The site on this DUF4258 domain-containing protein, from a Candidatus Woesearchaeota archaeon, posed a mixed chemical problem: a nanobody had to cover greasy side chains on a helix and several strands while accommodating the polar groups among them. Every structure and binding effect described here was inferred by computation, not observed.

Target: MQIHYTEHAQKRMKQRAITLPEVEHVLMHPTFVLKHTDGRNESGGTINNRKIRVIFTLQEKHIKVITVI

Starting nanobody: EVQLVESGGGLVQPGGSLRLSCVGSGRSFSDYVFGWYRQAPGQEPEFLARIYDPDIIFYADSVKGRFTISRDLAKSTVYLQMDYLKPEDTAVYYCNAISYSGSDSAWGQGTQVTVSS

Predicted structure:
Amino acid sequence: MQIHYTEHAQKRMKQRAITLPEVEHVLMHPTFVLKHTDGRNESGGTINNRKIRVIFTLQEKHIKVITVI
Amino acid sequence: EVQLVESGGGLVQPGGSLRLSCVGSGRSFSDYVFGWYRQAPGQEPEFLARIYDPDIIFYADSVKGRFTISRDLAKSTVYLQMDYLKPEDTAVYYCNAISYSGSDSAWGQGTQVTVSS
Repeated sequence: MQIHYTEHAQKRMKQRAITLPEVEHVLMHPTFVLKHTDGRNESGGTINNRKIRVIFTLQEKHIKVITVI
Repeated sequence: EVQLVESGGGLVQPGGSLRLSCVGSGRSFSDYVFGWYRQAPGQEPEFLARIYDPDIIFYADSVKGRFTISRDLAKSTVYLQMDYLKPEDTAVYYCNAISYSGSDSAWGQGTQVTVSS
């Protein structure tokens, strides 16, 4: 699966010290998922006692990560 | 609330194929994200595949190219097609559902897959 990151998502990952493997882990092993009414999806999980929430959209051949919280 | 039942396991020779099925009941199948895991005796559970929809699928590196996850919404079923099976694939296979409502997950009871000559 191809994962593309927006400039905003990359900035938030740097600001919050969230790594690419951590985002991938949450997408593969979410403890919860949410489908927002505006078409965005959310997957959440906990890594090293840190809650990570990945906001993304489904594209035809890839996931586009919009932000990370 | 959602109940999952796996089937399709069994004994197969190395190099063979099996298709596992996971039937969901109790709630709309489209309200869940599905995955497959396996566990060999004495081992931690191993992630195999996750499907959000037909175009958004993740695989563990150990099974890429050999296993294929899919779903049939009309039958409320998730499949795991397993090809080129090896003795190392011997394990109990579990399907998993995570609700899009954000509060619930479920596991099936498991189905045994044994790869041996």

Residues were numbered sequentially along each chain, without an antibody scheme. All edits were to the binder, and the starting nanobody served as the first working design.

Round 1 tried Y52Q in CDR2. Tyr52 hydrogen-bonded to the target's Ser43 and Leu27 backbone and lay against its Phe56. Predicted affinity fell steeply relative to the working design, and no reliable pose emerged. Glutamine can form hydrogen bonds, but probably could not replace the ring's rigid reach and packing surface.

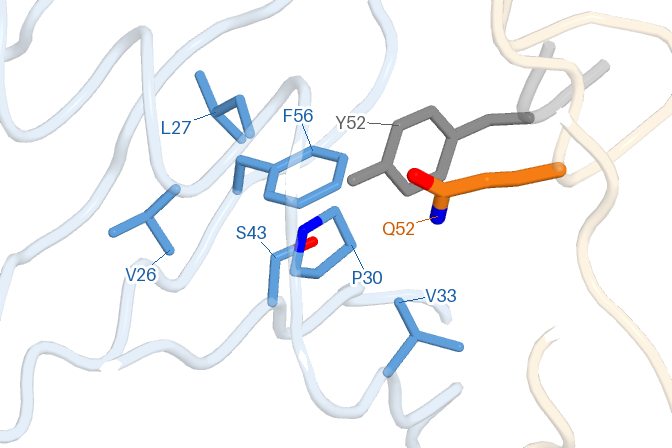
Y52Q near target Leu27, Ser43 and Phe56, with the old side chain gray, the new one orange and target residues blue. Only one of the repeated predictions is pictured each time, with dashes for its possible hydrogen bonds; some don't hold up in repeat predictions, and the text doesn't count them.

Round 2 put a hydrocarbon in place of the same tyrosine, with Y52I. The interface was predicted to bind much worse, and its geometry was uncertain. Together with round 1, this suggested that neither polarity nor greasiness alone sufficed here.

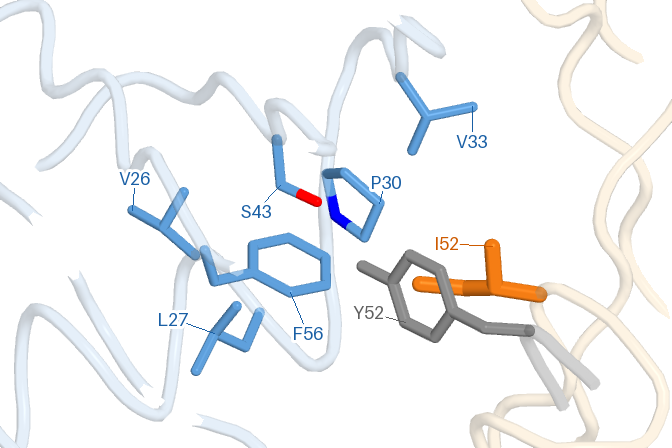
Y52I near target Leu27, Ser43 and Phe56.

Round 3 combined V33A, F58L and Y100L. The binder's Val33 (CDR1) rested on the target's own Val33, Phe58 (CDR2) on target Leu27, Met28 and Ile63, and Tyr100 (CDR3) on target Val33, Leu34 and Lys35. Judged against the working design, the set conferred greatly diminished predicted binding, with no dependable pose. Each edit shrank a packing side chain, but their effects could not be separated.

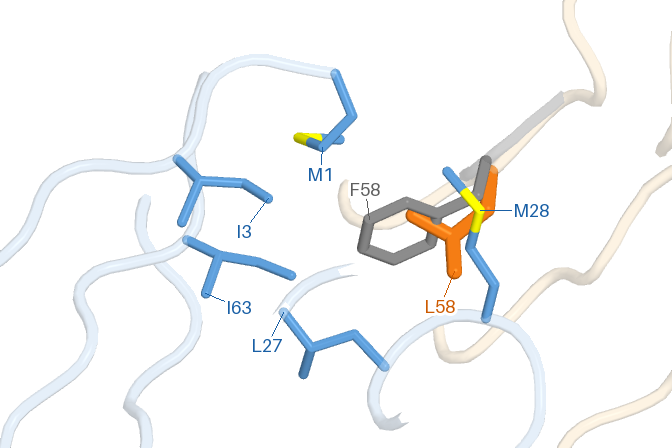
F58L near target Leu27, Met28 and Ile63, with the variant laid onto the earlier design's pose.

Round 4 made I57Y in CDR2, with S99D and S101K in CDR3. Ile57 grazed target Met1, and both serines brushed target Val33. Under these edits, predicted affinity held about steady. The new charged residues stayed marginal. Backbone hydrogen bonds linked Tyr57 to target Gln2 and Tyr100 to target Lys35, and Tyr52 reached target Leu58, while framework Tyr37 lost its bond to target His29. The gains and loss may have offset each other, and the edits were not kept.

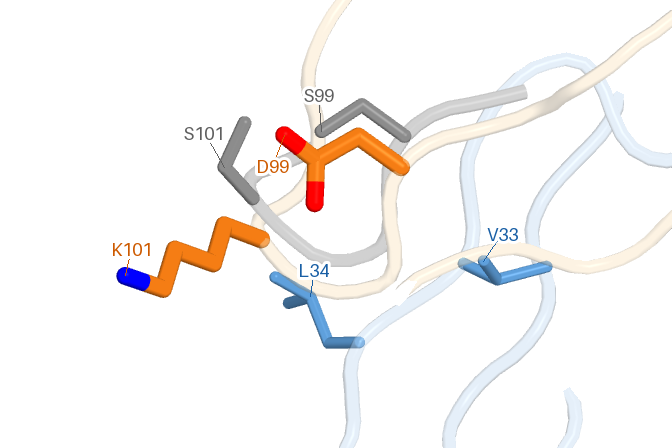
S101K and S99D near target Val33 and Leu34.

Round 5 tested Y100N, replacing the ring that lay along target Val33, Leu34 and Lys35. It rendered the modelled binder far less sticky, and no trustworthy pose was found. A short polar amide probably covered this largely nonpolar stretch poorly.

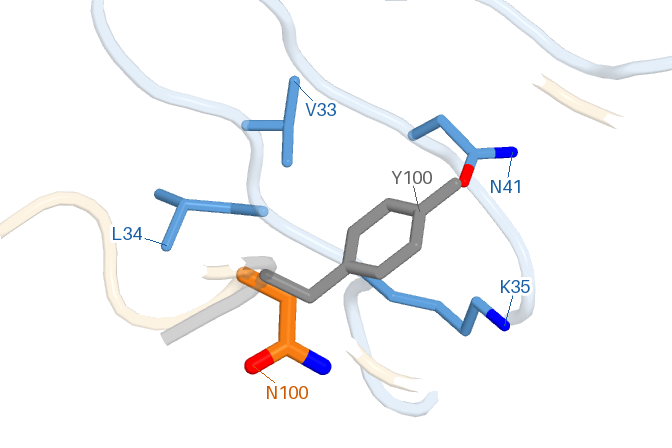
Y100N near target Val33, Leu34 and Lys35.

Round 6 trimmed the isoleucine that grazed target Met1, with I57V. Predicted affinity stayed about level, so the working design stood. Val57 bonded through its backbone to target Gln2. The binder's Tyr52, Asp55 and Ile56 picked up target Leu58, Lys61 and His62, respectively, and Tyr37 again released target His29. With tyrosine and valine both tolerated, side-chain size at 57 seemed to matter little.

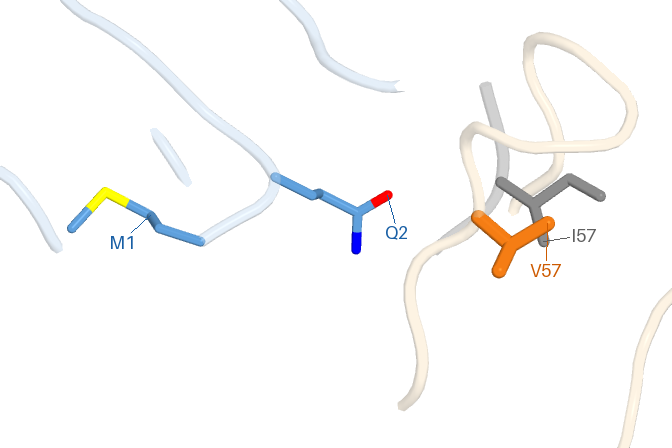
I57V near target Met1 and Gln2.

Round 7 altered CDR3 with I98M, S99N and Y100H. Ile98 sat against target Pro30 and Phe32, Ser99 skimmed target Val33, and Tyr100 covered the adjoining strand through Lys35. The interface was predicted to bind far worse and could not be placed with confidence. A floppier chain at 98 or a smaller, more polar ring at 100 could have loosened the fit, though no edit was isolated.

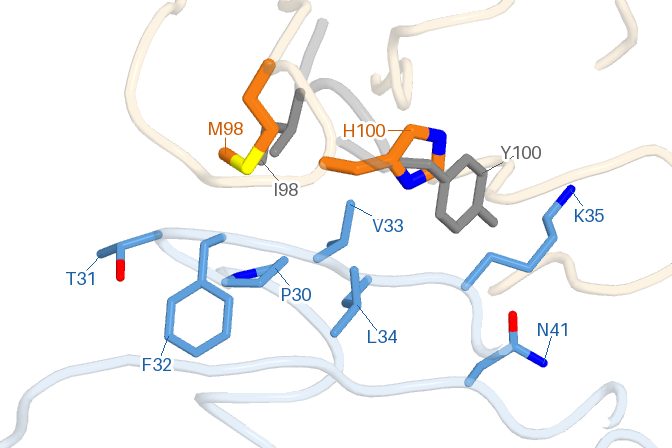
Y100H and I98M near the target stretch from Pro30 to Lys35.

Round 8 brought in F58P, Y100L and G102P. Besides both rings, which covered target Leu27, Met28 and Ile63 and the Val33 to Lys35 strand, this replaced a glycine lightly touching target Phe32 and Val33. The set conferred sharply diminished predicted binding and left the pose unresolved. Proline restricts the backbone and lacks an amide hydrogen, which may have compounded the lost packing.

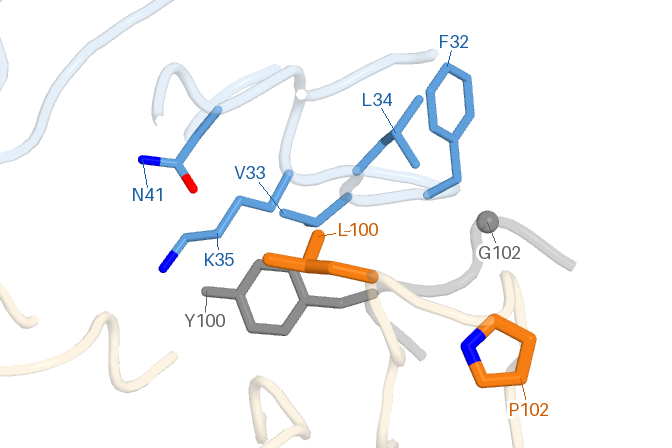
Y100L and G102P near target Phe32, Val33, Leu34 and Lys35.

Round 9 added a methyl group with S99T, where serine only skimmed target Val33. Predicted affinity went down steeply, with no credible pose. The contacts did not explain this, especially as aspartate had been tolerated in round 4. Branching next to the backbone may have disturbed CDR3.

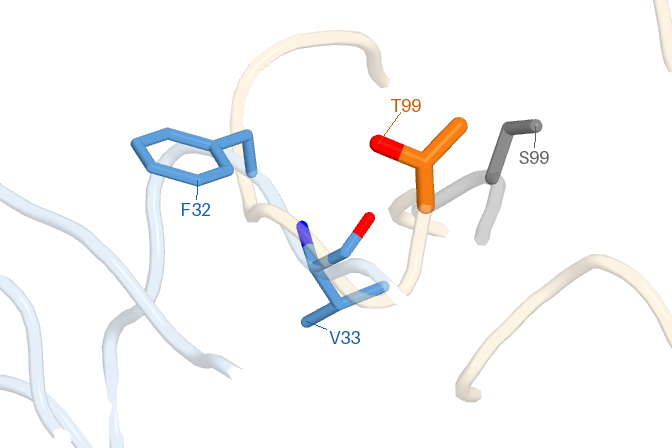
S99T near target Phe32 and Val33, with the variant laid onto the earlier design's pose.

Round 10 tried R50L in CDR2, where arginine hydrogen-bonded to the backbone of target Met28. The modelled binder became less sticky, and its placement was uncertain. Carbonyls near a helix end often lack partners, and leucine could not have donated the bond that arginine supplied.

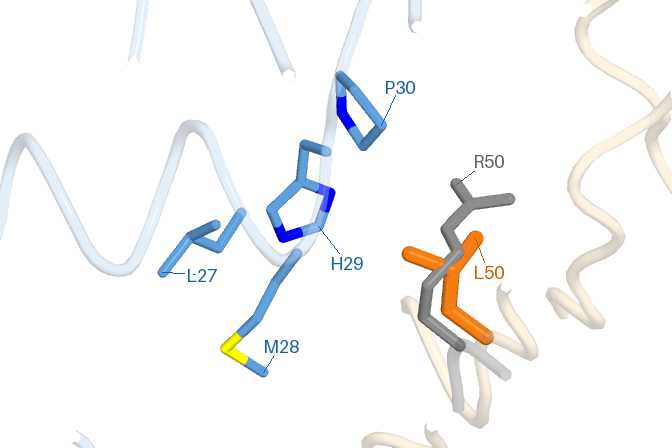
R50L near target Leu27, Met28, His29 and Pro30.

Round 11 combined D55E, I57D and Y100V. Asp55 and Ile57 had only glancing contact with target Met1, while Tyr100 spanned target Val33 to Lys35. Predicted affinity fell, though a pose survived. Glu55 brushed target Glu60 and Lys61, Asp57 bonded through its backbone to target Gln2, and Arg50 settled against target Met28. Val100 paired backbones with target Lys35 and packed against it, but no longer covered Val33 or Leu34. Lost coverage was a plausible cause, as was added acid near target Glu60.

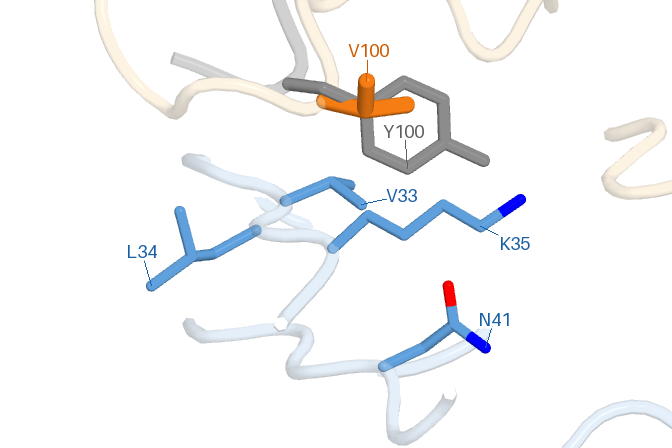
Y100V near target Val33, Leu34 and Lys35.

Round 12 made Y52P, replacing the tyrosine that bridged target Leu27, Ser43 and Phe56. The interface was predicted to bind much worse, without a reliable pose. Like glutamine and isoleucine, proline lacked the ring and hydroxyl together, which was probably the shared problem.

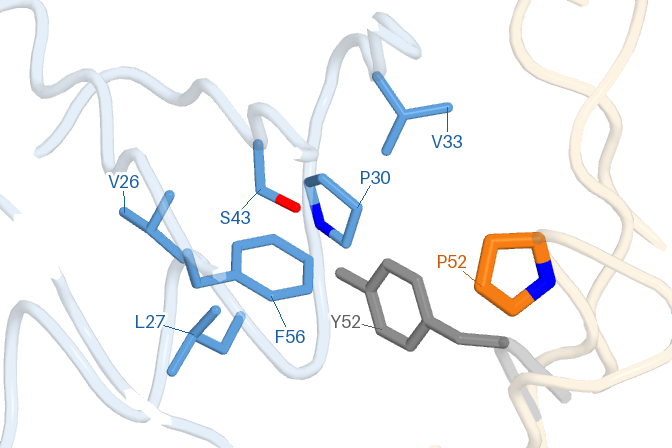
Y52P near target Leu27, Ser43 and Phe56.

Round 13 tested Y100W at the tyrosine lying along target Val33, Leu34 and Lys35. It conferred improved predicted binding and entered the working design. Trp100 kept those contacts, reached target Asn41 and Phe56, and formed a backbone-to-backbone hydrogen bond with Lys35, while Ile56 gained target His62. Valine had made that same bond, so the broader ring was the likelier source of the gain, consistent with the losses whenever this residue shrank.

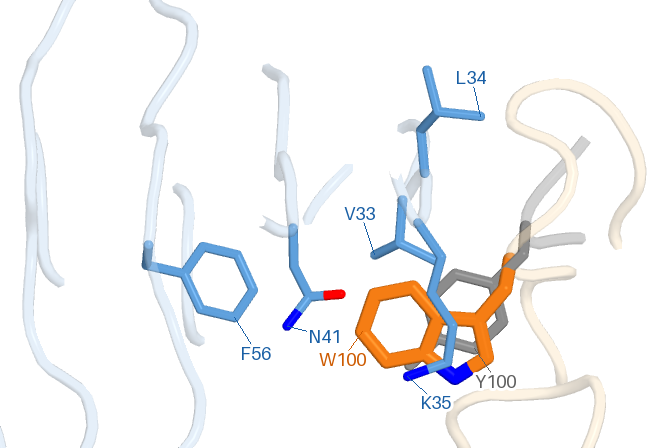
Y100W near target Val33, Leu34, Lys35, Asn41 and Phe56.

Round 14 made I56H in CDR2, where isoleucine leaned on target Leu58, His62 and Ile63. Predicted affinity went up greatly, and the edit was carried forward. His56 still packed against Leu58 and Ile63, added target Met1, and hydrogen-bonded to the backbones of target Gln59 and His62. Its flat ring apparently preserved the packing while its nitrogens satisfied loop backbone groups that isoleucine could not.

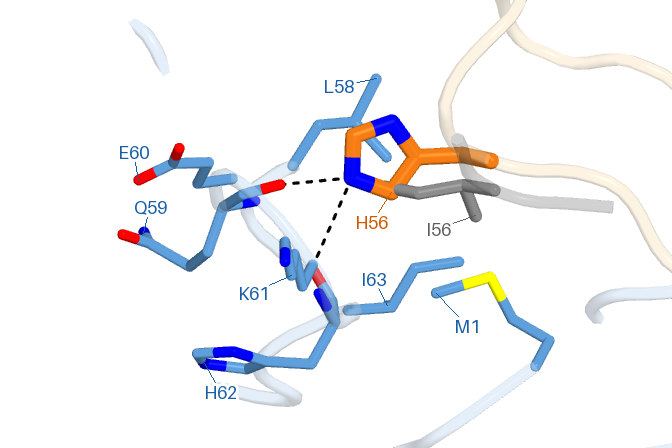
I56H near target Met1, Leu58, Gln59, His62 and Ile63.

Round 15 combined D55N, I57T and S105N. Asp55 brushed target Met1 and Glu60, Ile57 grazed Met1, and Ser105 in CDR3 had no lasting contact. The set rendered the modelled binder stickier, and all three edits were kept. Asn55 and Thr57 remained peripheral, while Asn105 hydrogen-bonded to the backbone of target Thr31. That bond may have helped, as may removing a negative charge near target Glu60, but neither was tested alone.

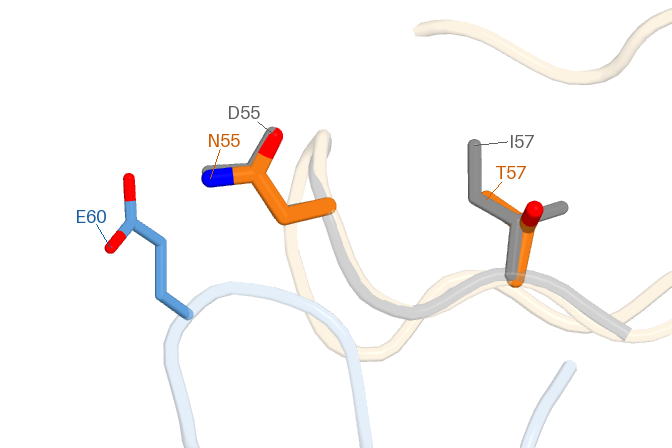
D55N and I57T near target Glu60.

Round 16 tried Y52S, H56D and F58Y. Tyr52 held target Leu27, Ser43 and Phe56, His56 engaged the target loop around Gln59 and His62, and Phe58 lay among target Met1, Ile3, Leu27, Met28 and Ile63. Predicted affinity fell sharply, with no dependable pose, and the edits were dropped. Earlier rounds made the loss of Tyr52 a suspect, but an acid near target Glu60 or a hydroxyl in the greasy patch could also have contributed.

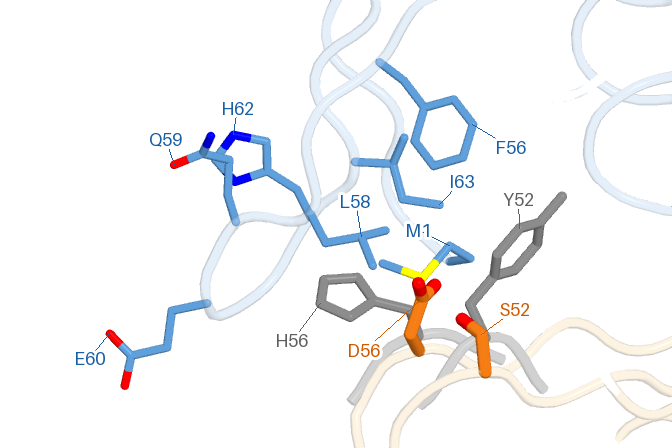
Y52S and H56D near target Phe56, Leu58, Gln59, Glu60 and His62, with the variant laid onto the earlier design's pose.

The best design overall came from round 15 and carried D55N, H56 in place of isoleucine, I57T, Y100W and S105N. It was predicted to bind far better than the start, with a confidently modelled interface.

Final nanobody: EVQLVESGGGLVQPGGSLRLSCVGSGRSFSDYVFGWYRQAPGQEPEFLARIYDPNHTFYADSVKGRFTISRDLAKSTVYLQMDYLKPEDTAVYYCNAISWSGSDNAWGQGTQVTVSS

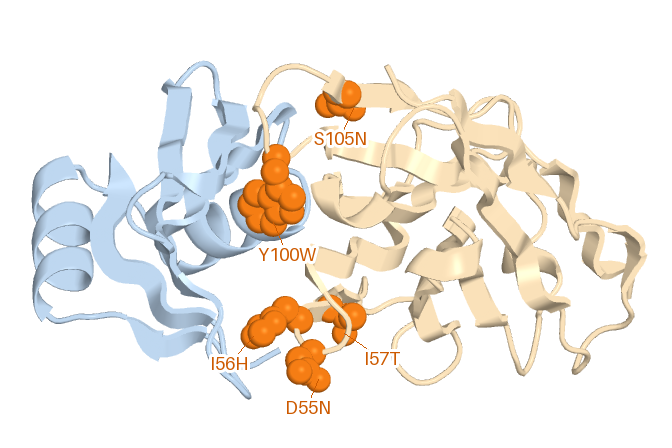
The final complex, with the target pale blue, the binder pale orange and side chains that differ from the start as orange spheres.

For this target, the predictions favored rings that packed on nonpolar side chains while hydrogen bonds engaged the backbone nearby. The clearest preferences were tyrosine at binder position 52, between target Leu27, Ser43 and Phe56; histidine at 56, against the loop at target Gln59 and His62; and tryptophan at 100, along target Val33 to Lys35. Arginine was preferred to leucine at 50, as a donor to the target's Met28 backbone.

The binder's Val33, Phe47, Phe58 and Ile98 supplied further hydrophobic packing, and Gly102 and Asn105 bonded to the backbones of target Val33 and Thr31, though none was tested alone. Position 57 appeared permissive. The predictions argued against replacing Tyr52, shrinking residue 100 or placing threonine at 99 and, more tentatively, against prolines in the contact loops or acidic side chains near target Glu60.